Side-chain swaps in a minibinder against an Actinoplanes CheY-like protein

The starting design is a 64-residue minibinder that lays its second and third helices against the target, a CheY-like chemotaxis protein from Actinoplanes. Every structure and binding outcome here is a prediction, with no experimental measurement behind it.

Target sequence: MAVLLIAEDDEDIAAVLTRVCRRAGVTVLRAPDGQAAFEMLEEQHPDALLTDLGMPRMDGWELIRKVRAHPEMSDMPVAILSGQITPGDPRAAELACAVLLKPCPNDRLVTAIQELLSHEHDQTCTG

Starting binder sequence: MSVEEYIRRTIAENSDWGEEHLNILLILNEIDDVAALGGDPEEYEILVDIAIRRFRRYFLGEPQ

Structure prediction before any mutation:
Amino acid sequence: MAVLLIAEDDEDIAAVLTRVCRRAGVTVLRAPDGQAAFEMLEEQHPDALLTDLGMPRMDGWELIRKVRAHPEMSDMPVAILSGQITPGDPRAAELACAVLLKPCPNDRLVTAIQELLSHEHDQTCTG
Amino acid sequence: MSVEEYIRRTIAENSDWGEEHLNILLILNEIDDVAALGGDPEEYEILVDIAIRRFRRYFLGEPQ
């Protein structure tokens, strides 16, 4: 069973996202900020990351950059869930495999997670 | 009119969408799905309570 890490500082939103993403057939781990998320990535090796951008201490952009710079996690499948990102944002195109705009329909989120996890690990998810 | 419909209508009538409005809409989307899928009534009530609490805080300025 695939493992999804959700990086989200809002406890209520994290709970909702967890409920929704479990319908994709994944085990869900939650980190409350980017620093905790990065530590969990290193310790537990989840199969994919779903991250918000606006988090305290370490935001989602900094988290993704650290993942991409990491010698063992640089090709981690990453999806961004954000309310204010343009579809052509060059940072997202470079760093993320998928960008989901709030308010994302739940069936679309489930499908995106399934697609994120269905790629072979030896193929890069390049945004 | 249900509380959910009232919240959705109130948000739709406001042209100034912030991040909190988008987050409430995410919660409302899950409430709709739980209702449509015949979900656990306790889960439905928890989600509705969350939506109401956040709506009152954002729209009414009430402390939590």

Binder helix 2 runs from the target loops bearing Gly83, Lys102 and Pro103, past target Ile13 and Val16, to target Arg19, Arg23 and Asn106. Helix 3 meets target Arg19, Asp10 and Asp12. All swaps are in the binder, and each candidate is built on and compared with the current lead, initially the starting design.

1. The first candidate is p.Ile50Arg, in helix 3, where Ile50 rests against target Asp12. This variant is predicted to leave the binder less able to bind. Arg50 keeps the contact and adds a salt bridge to Asp12, so the contacts do not explain the decline. Crowding of positive charge beside binder Arg53 and Arg54 is one possibility.

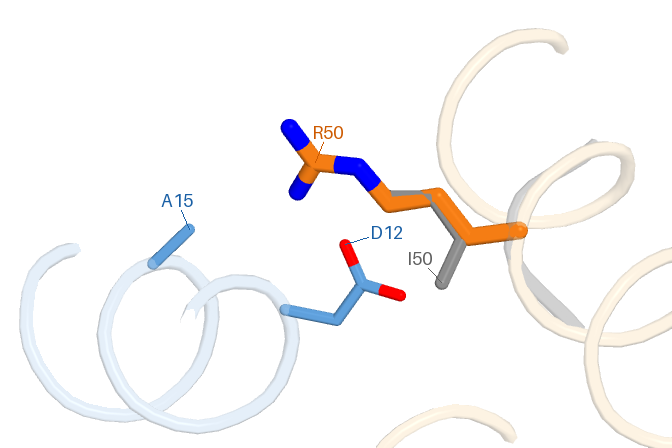
p.Ile50Arg beside target Asp12 and Ala15, with the old side chain gray, the new one orange and target residues blue. Dashes in these pictures mark polar contacts in a single prediction; the text goes by what most predictions agree on, which may be fewer bonds.

2. In p.Leu22Ile/p.Leu26Lys/p.Arg53Lys, both leucines belong to helix 2 and touch target Lys102, with Leu22 also meeting Gly83 and Leu26 meeting Pro103. Arg53 pairs with target Asp12. In silico, affinity falls far below the current lead's, and no reliable binding arrangement emerges. A lysine in a greasy contact beside target Lys102 is a plausible cause, though the swaps cannot be separated.

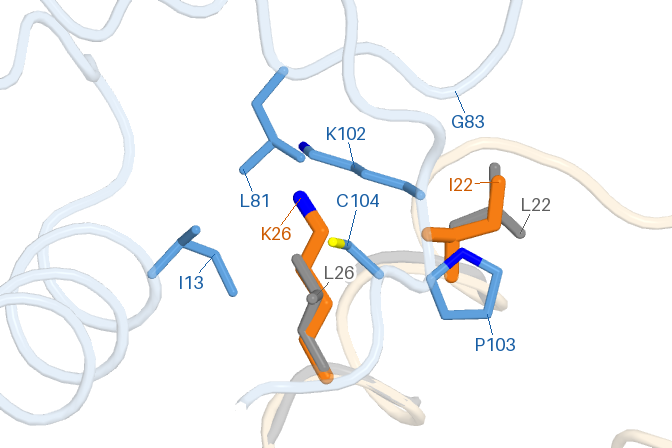
p.Leu26Lys and p.Leu22Ile overlaid on the earlier design's pose, near target Ile13, Lys102 and Pro103.

3. Next is p.Glu30Ala/p.Glu43Lys/p.Arg53Tyr. In helix 2, Glu30 lies against target Val16, forms salt bridges with Arg19 and Arg23, and hydrogen-bonds to Asn106. In helix 3, Glu43 pairs with target Arg19 and Arg53 with target Asp12. The predicted consequence for complex formation is a large loss. The binder's placement becomes uncertain, probably because the target's arginines lose their acidic partners and face a lysine instead.

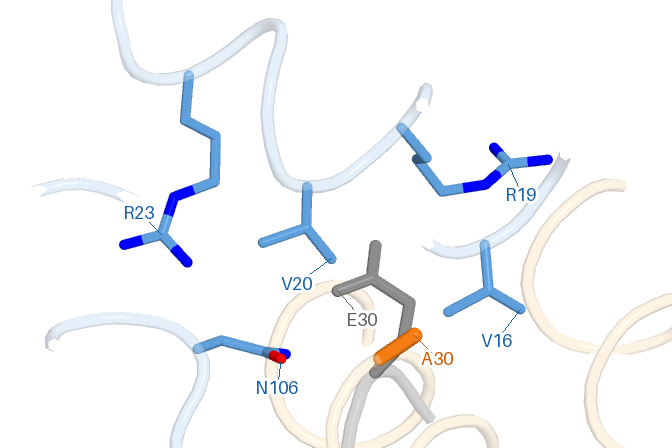
p.Glu30Ala among target Val16, Arg19, Val20, Arg23 and Asn106.

4. Candidate p.Val34Ile/p.Leu37Met/p.Arg53Gln changes two helix 2 residues that graze target Arg19 and Arg23 respectively, plus the Arg53 bridge to target Asp12. The modelled binder holds the target about as firmly, and the lead stays. Met37 still grazes Arg23, Ile34 and Gln53 make no lasting contact, and binder Arg54 fits less snugly against Asp12. The Arg53 bridge seems dispensable, perhaps because Arg54 still supplies a positive charge.

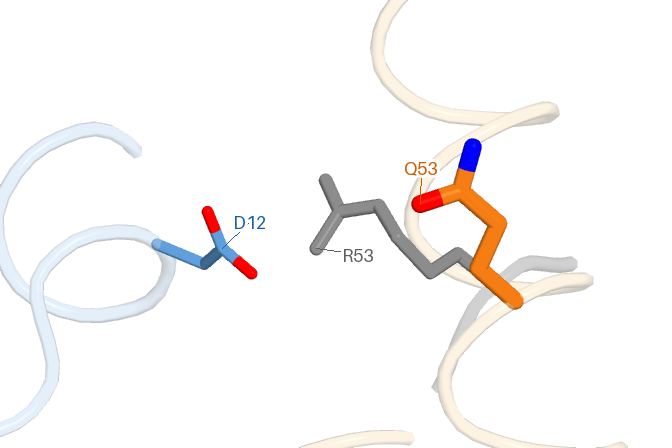
p.Arg53Gln beside target Asp12.

5. In p.Glu19Gln/p.Leu26Met/p.Leu37Met, all in helix 2, Glu19 pairs with target Lys102 but sits near the like-charged Asp52. Leu26 touches target Lys102 and Pro103, and Leu37 brushes target Arg23. The variant is expected to bind better and becomes the current lead. Gln19 gives up both charge interactions and meets target Gln84, while Met26 keeps the old contacts and reaches target Leu17. Met37 remains marginal. Relieved repulsion and deeper hydrophobic contact may each contribute.

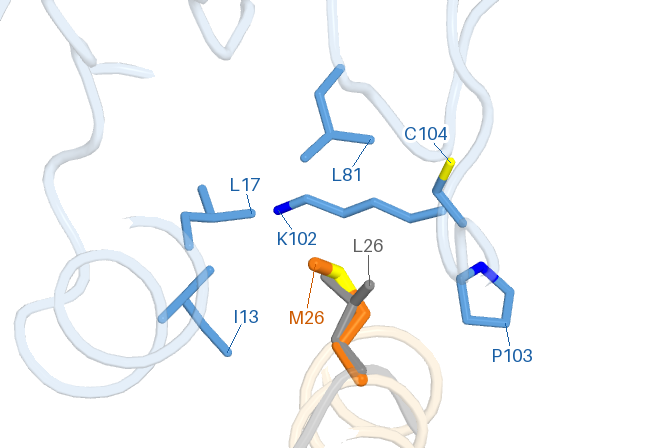
p.Leu26Met near target Ile13, Leu17, Lys102 and Pro103.

6. Candidate p.Asn23Val/p.Leu25Met/p.Ile27Val also stays within helix 2. Asn23 and Ile27 touch target Ile13, Asn23 hydrogen-bonds to target Lys102, and Leu25 leans on target Pro103. Computed affinity is on par with the current lead, which is retained. Val23 keeps Ile13 but loses the hydrogen bond, Met25 disengages, and Val27 only skims target Val16. Binder Trp17 and Met26 pick up Pro103 and Ile13 respectively, which may compensate.

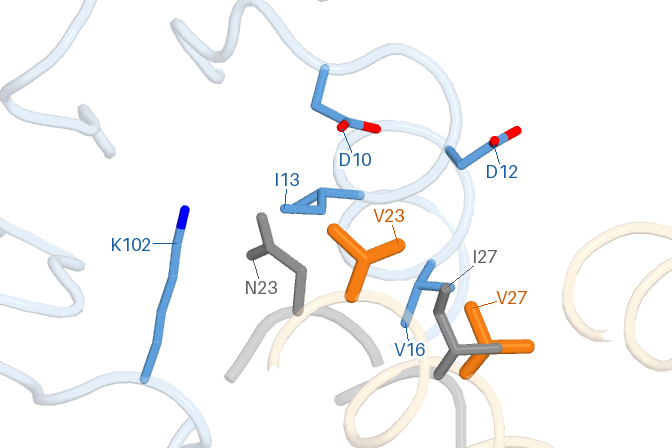
p.Asn23Val and p.Ile27Val near target Ile13, Val16 and Lys102.

7. With p.Asn23Phe/p.Asn29Tyr/p.Arg54Tyr, aromatic rings replace three residues. Asn23 contacts target Ile13 and Lys102, Asn29 of helix 2 skims target Pro103, Cys104 and Asn106, and Arg54 of helix 3 bridges target Asp10 and Asp12. Complex formation is predicted to suffer greatly, with no dependable docking. Tyrosine cannot match arginine's charge at the aspartates, and Phe23 may leave Lys102 without a polar partner.

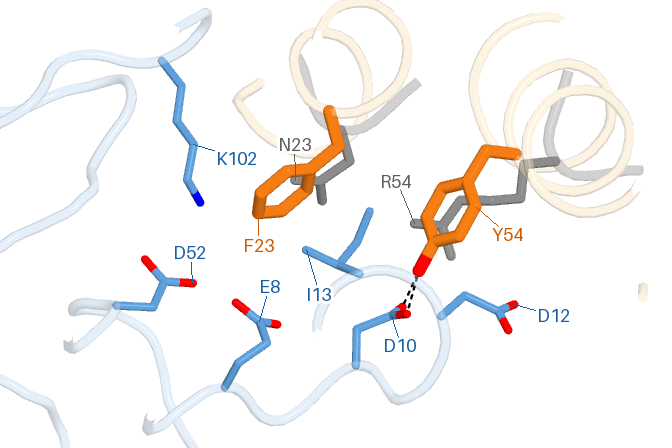
p.Asn23Phe and p.Arg54Tyr near target Asp10, Asp12, Ile13 and Lys102.

8. Candidate p.Asn23Leu/p.Glu30Tyr/p.Arg54Lys alters the Asn23 hydrogen bond to target Lys102, the Glu30 network with target Arg19, Arg23 and Asn106, and the Arg54 bridges to the aspartates. The binder is predicted to hold the target far less firmly, and its position cannot be trusted. Losing the Glu30 charge is a likely factor. Lysine stays positive but may span the aspartates less well than arginine's broad tip.

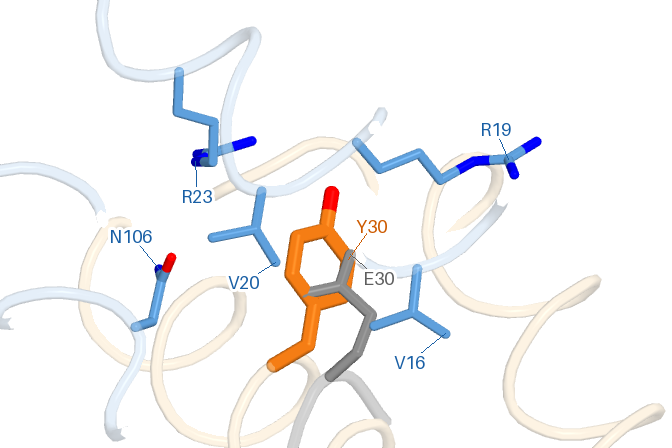
p.Glu30Tyr among target Val16, Arg19, Val20, Arg23 and Asn106.

9. In p.Glu4Val/p.Leu22Gln/p.Ile50Val, Glu4 of helix 1 has no regular target partner, Leu22 lies against target Gly83 and Lys102, and Ile50 touches target Asp12. This variant is predicted to bind better and takes over as the current lead. Gln22 keeps the old contacts, adds target Pro103 and hydrogen-bonds to the Gly83 backbone. Val50 still touches Asp12, and Val4 stays unengaged. Satisfying an exposed loop backbone is the likeliest source of the gain, though it is not isolated.

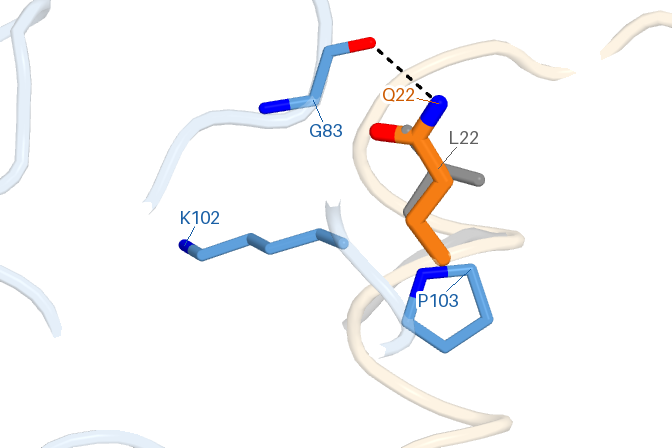
p.Leu22Gln beside target Gly83, Lys102 and Pro103.

10. The swap p.Asn29Tyr now comes alone, at a residue that only brushes target Pro103 and Asn106. In silico, affinity matches the current lead's, so the swap is not kept. Tyr29 settles against target Pro103, Cys104 and Pro105, and binder Asp33 gains a salt bridge to target Arg23, without evident benefit. This tolerance suggests that the trouble in candidate 7 lies with its other swaps.

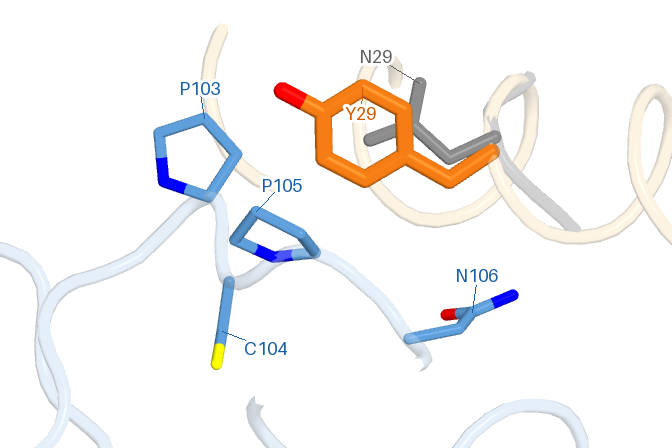
p.Asn29Tyr beside target Pro103, Cys104, Pro105 and Asn106.

11. Candidate p.Gln19Asn shortens a side chain that, in the current lead, only grazes target Asp52 and Lys102. The computed effect on complex formation is negligible, and Gln19 stays. Asn19 touches and hydrogen-bonds to target Gln84. Either neutral amide appears acceptable here, perhaps because a bond at the interface edge merely replaces one to water.

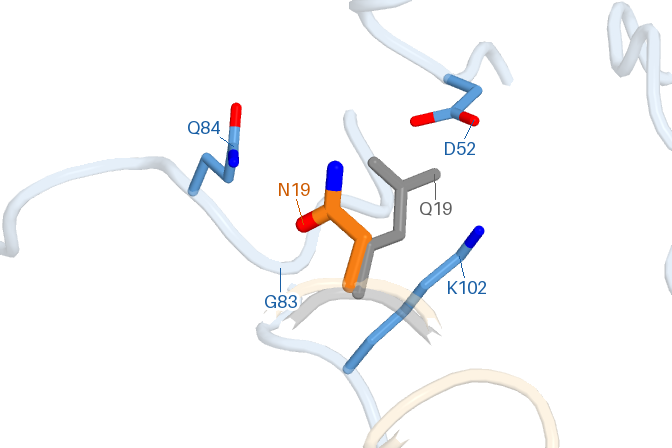
p.Gln19Asn near target Asp52, Gly83, Gln84 and Lys102.

12. In p.Glu43Lys/p.Leu47Phe/p.Arg54Met, all in helix 3, Glu43 and Leu47 touch target Arg19, the former through a salt bridge, and Arg54 pairs with target Asp10 and Asp12. The modelled hold on the target is much weaker, and no convincing complex forms. Lys43 would repel Arg19 and Met54 offers the aspartates no charge, so helix 3 probably loses its footing at both sites.

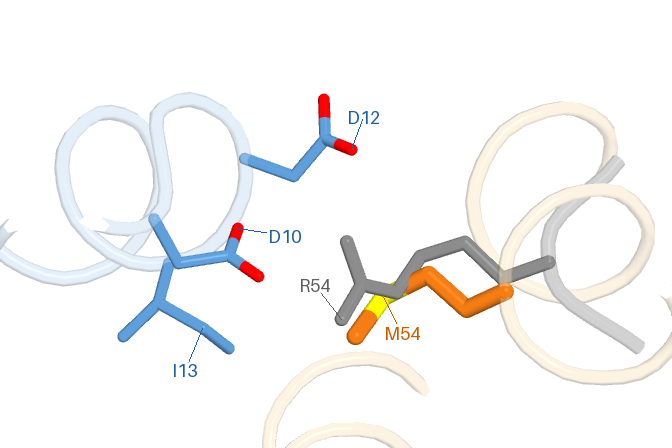
p.Arg54Met near target Asp10, Asp12 and Ile13.

13. Candidate p.Gln22Leu/p.Met37Arg/p.Val50Ile restores two starting residues and changes Met37, which now rests on target Arg23. Gln22 bonds to the target's Gly83 backbone, and Val50 touches target Asp12. The variant is expected to bind less well. Leu22 loses that bond and the contact with target Pro103, Arg37 brings like charge against Arg23, and Ile50 still meets Asp12. The lost bond and the repulsion may both count, despite a new bridge from binder Asp33 to Arg23.

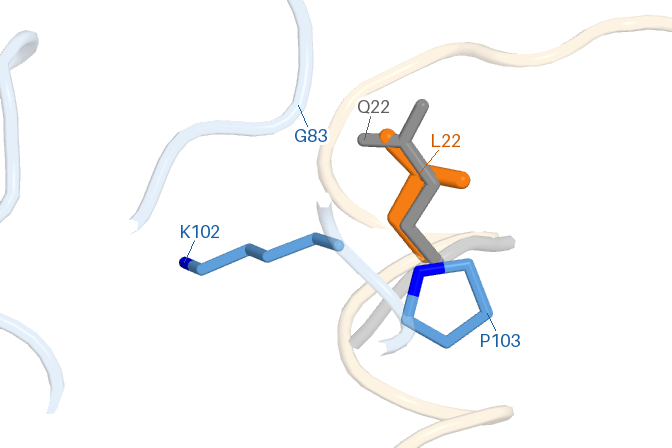
p.Gln22Leu beside target Gly83, Lys102 and Pro103.

14. In p.Asn29Pro/p.Glu43Lys/p.Val50Thr, Asn29 skims target Pro103 and Asn106, Glu43 pairs with target Arg19, and Val50 touches target Asp12. Computed affinity drops steeply from the current lead's, leaving the binding geometry unresolved. Proline could distort helix 2, since it cannot donate a backbone hydrogen bond, and Lys43 again sets a positive charge against Arg19.

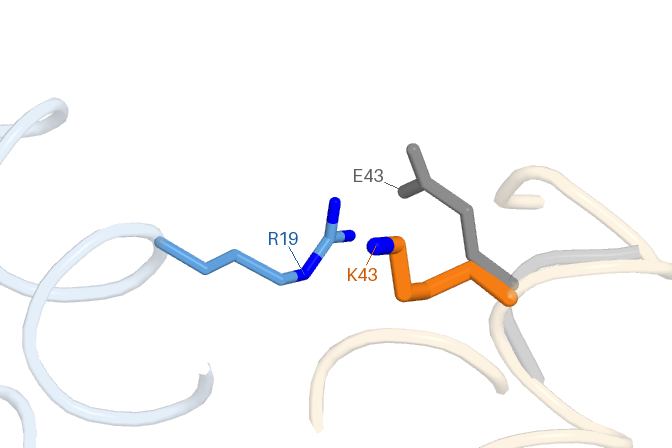
p.Glu43Lys beside target Arg19.

15. The single swap p.Asn23His replaces the residue that touches target Ile13 and hydrogen-bonds to target Lys102. The predicted consequence for complex formation is a gain, and this becomes the current lead. His23 preserves both interactions while lying against target Asp10 and Lys102, and binder Met26 now meets Ile13. The imidazole ring probably fills the site more fully than asparagine while still offering a hydrogen-bonding nitrogen.

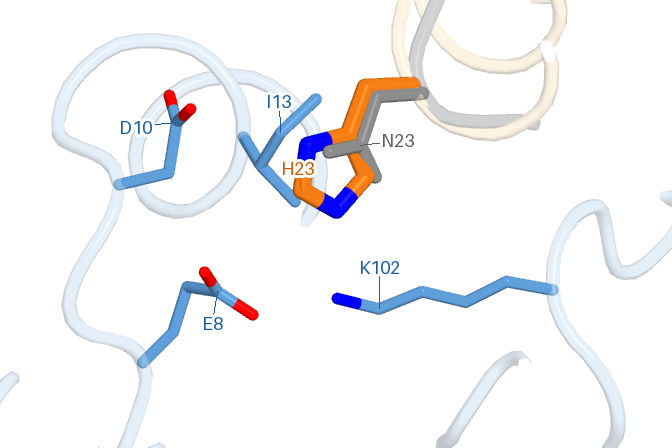
p.Asn23His among target Glu8, Asp10, Ile13 and Lys102.

16. Candidate p.Leu47Val/p.Val48Leu/p.Asp49Asn changes adjacent helix 3 residues, of which only Leu47 even grazes the target, at Val16 and Arg19. The binder is predicted to hold the target less firmly. None of the new residues makes lasting contact, while binder Asp33 gains a bridge to target Arg23. These contacts explain little, and the cost may lie in the binder's own fold.

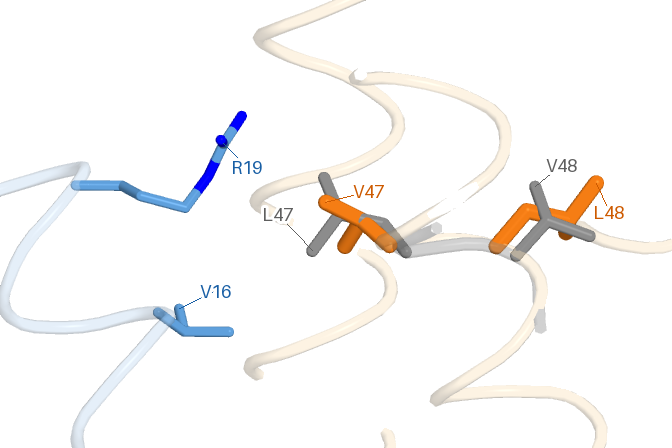
p.Leu47Val and p.Val48Leu with target Val16 and Arg19.

17. In p.Glu43Gln/p.Val50Leu/p.Arg54Glu, Glu43 pairs with target Arg19, Val50 touches target Asp12, and Arg54 bridges target Asp10 and Asp12. The variant is expected to be far less able to bind and finds no reliable placement. Glu54 would face acids with an acid, and Gln43 cannot form a salt bridge, so lost charge matching is the probable cause.

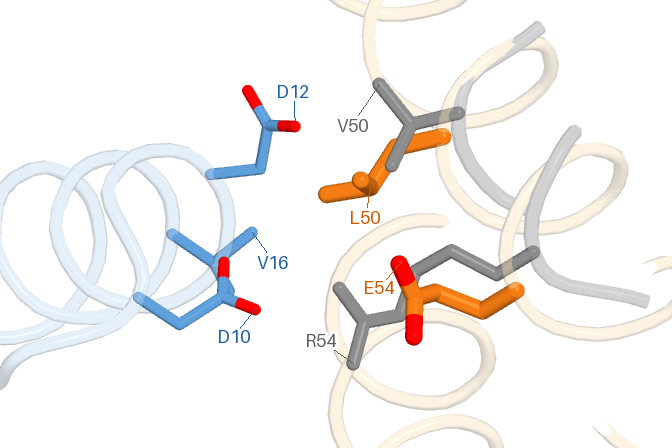
p.Arg54Glu and p.Val50Leu near target Asp10, Asp12 and Val16.

The best design overall is candidate 15, which carries p.Glu4Val/p.Glu19Gln/p.Leu22Gln/p.Asn23His/p.Leu26Met/p.Leu37Met/p.Ile50Val. It is predicted to bind far better than the starting design, through a confidently modelled interface.

Final binder sequence: MSVVEYIRRTIAENSDWGQEHQHILMILNEIDDVAAMGGDPEEYEILVDVAIRRFRRYFLGEPQ

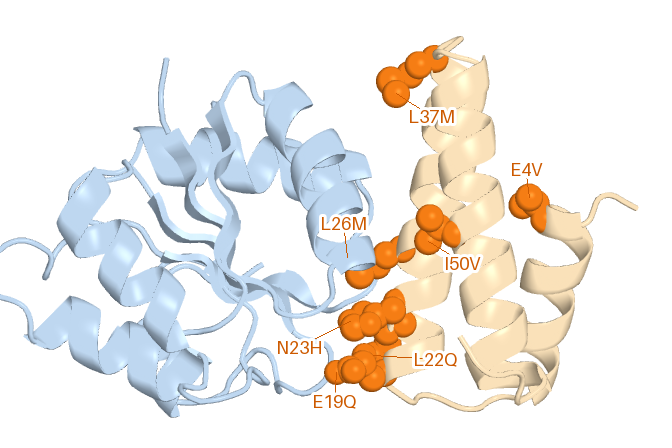
The whole final complex, with the target pale blue, the binder pale orange and side chains that differ from the start as orange spheres.

The predictions favor a binder that matches the target's charges around a hydrophobic center. That means glutamates at binder positions 30 and 43 facing the target's Arg19 and Arg23 patch, and arginine at 54 facing target Asp10 and Asp12. Every candidate altering one of these fares far worse, though none is changed alone. Arg53 appears more negotiable.

Along helix 2, the predictions favor histidine at 23, the only gain traced to a single swap, for its contact with target Ile13 and hydrogen bond to Lys102. With less certainty, they favor glutamine at 22 for the target's Gly83 backbone, methionine at 26 reaching target Leu17, and a neutral amide at 19. Leu25 and Ile27 complete the nonpolar contact with target Pro103 and Ile13, and at 50 a small hydrophobic residue suits better than arginine. The predictions argue against like charges across the interface, proline within helix 2, and counting on added contacts alone, since those at 19, 29 and 50 bring no computed benefit.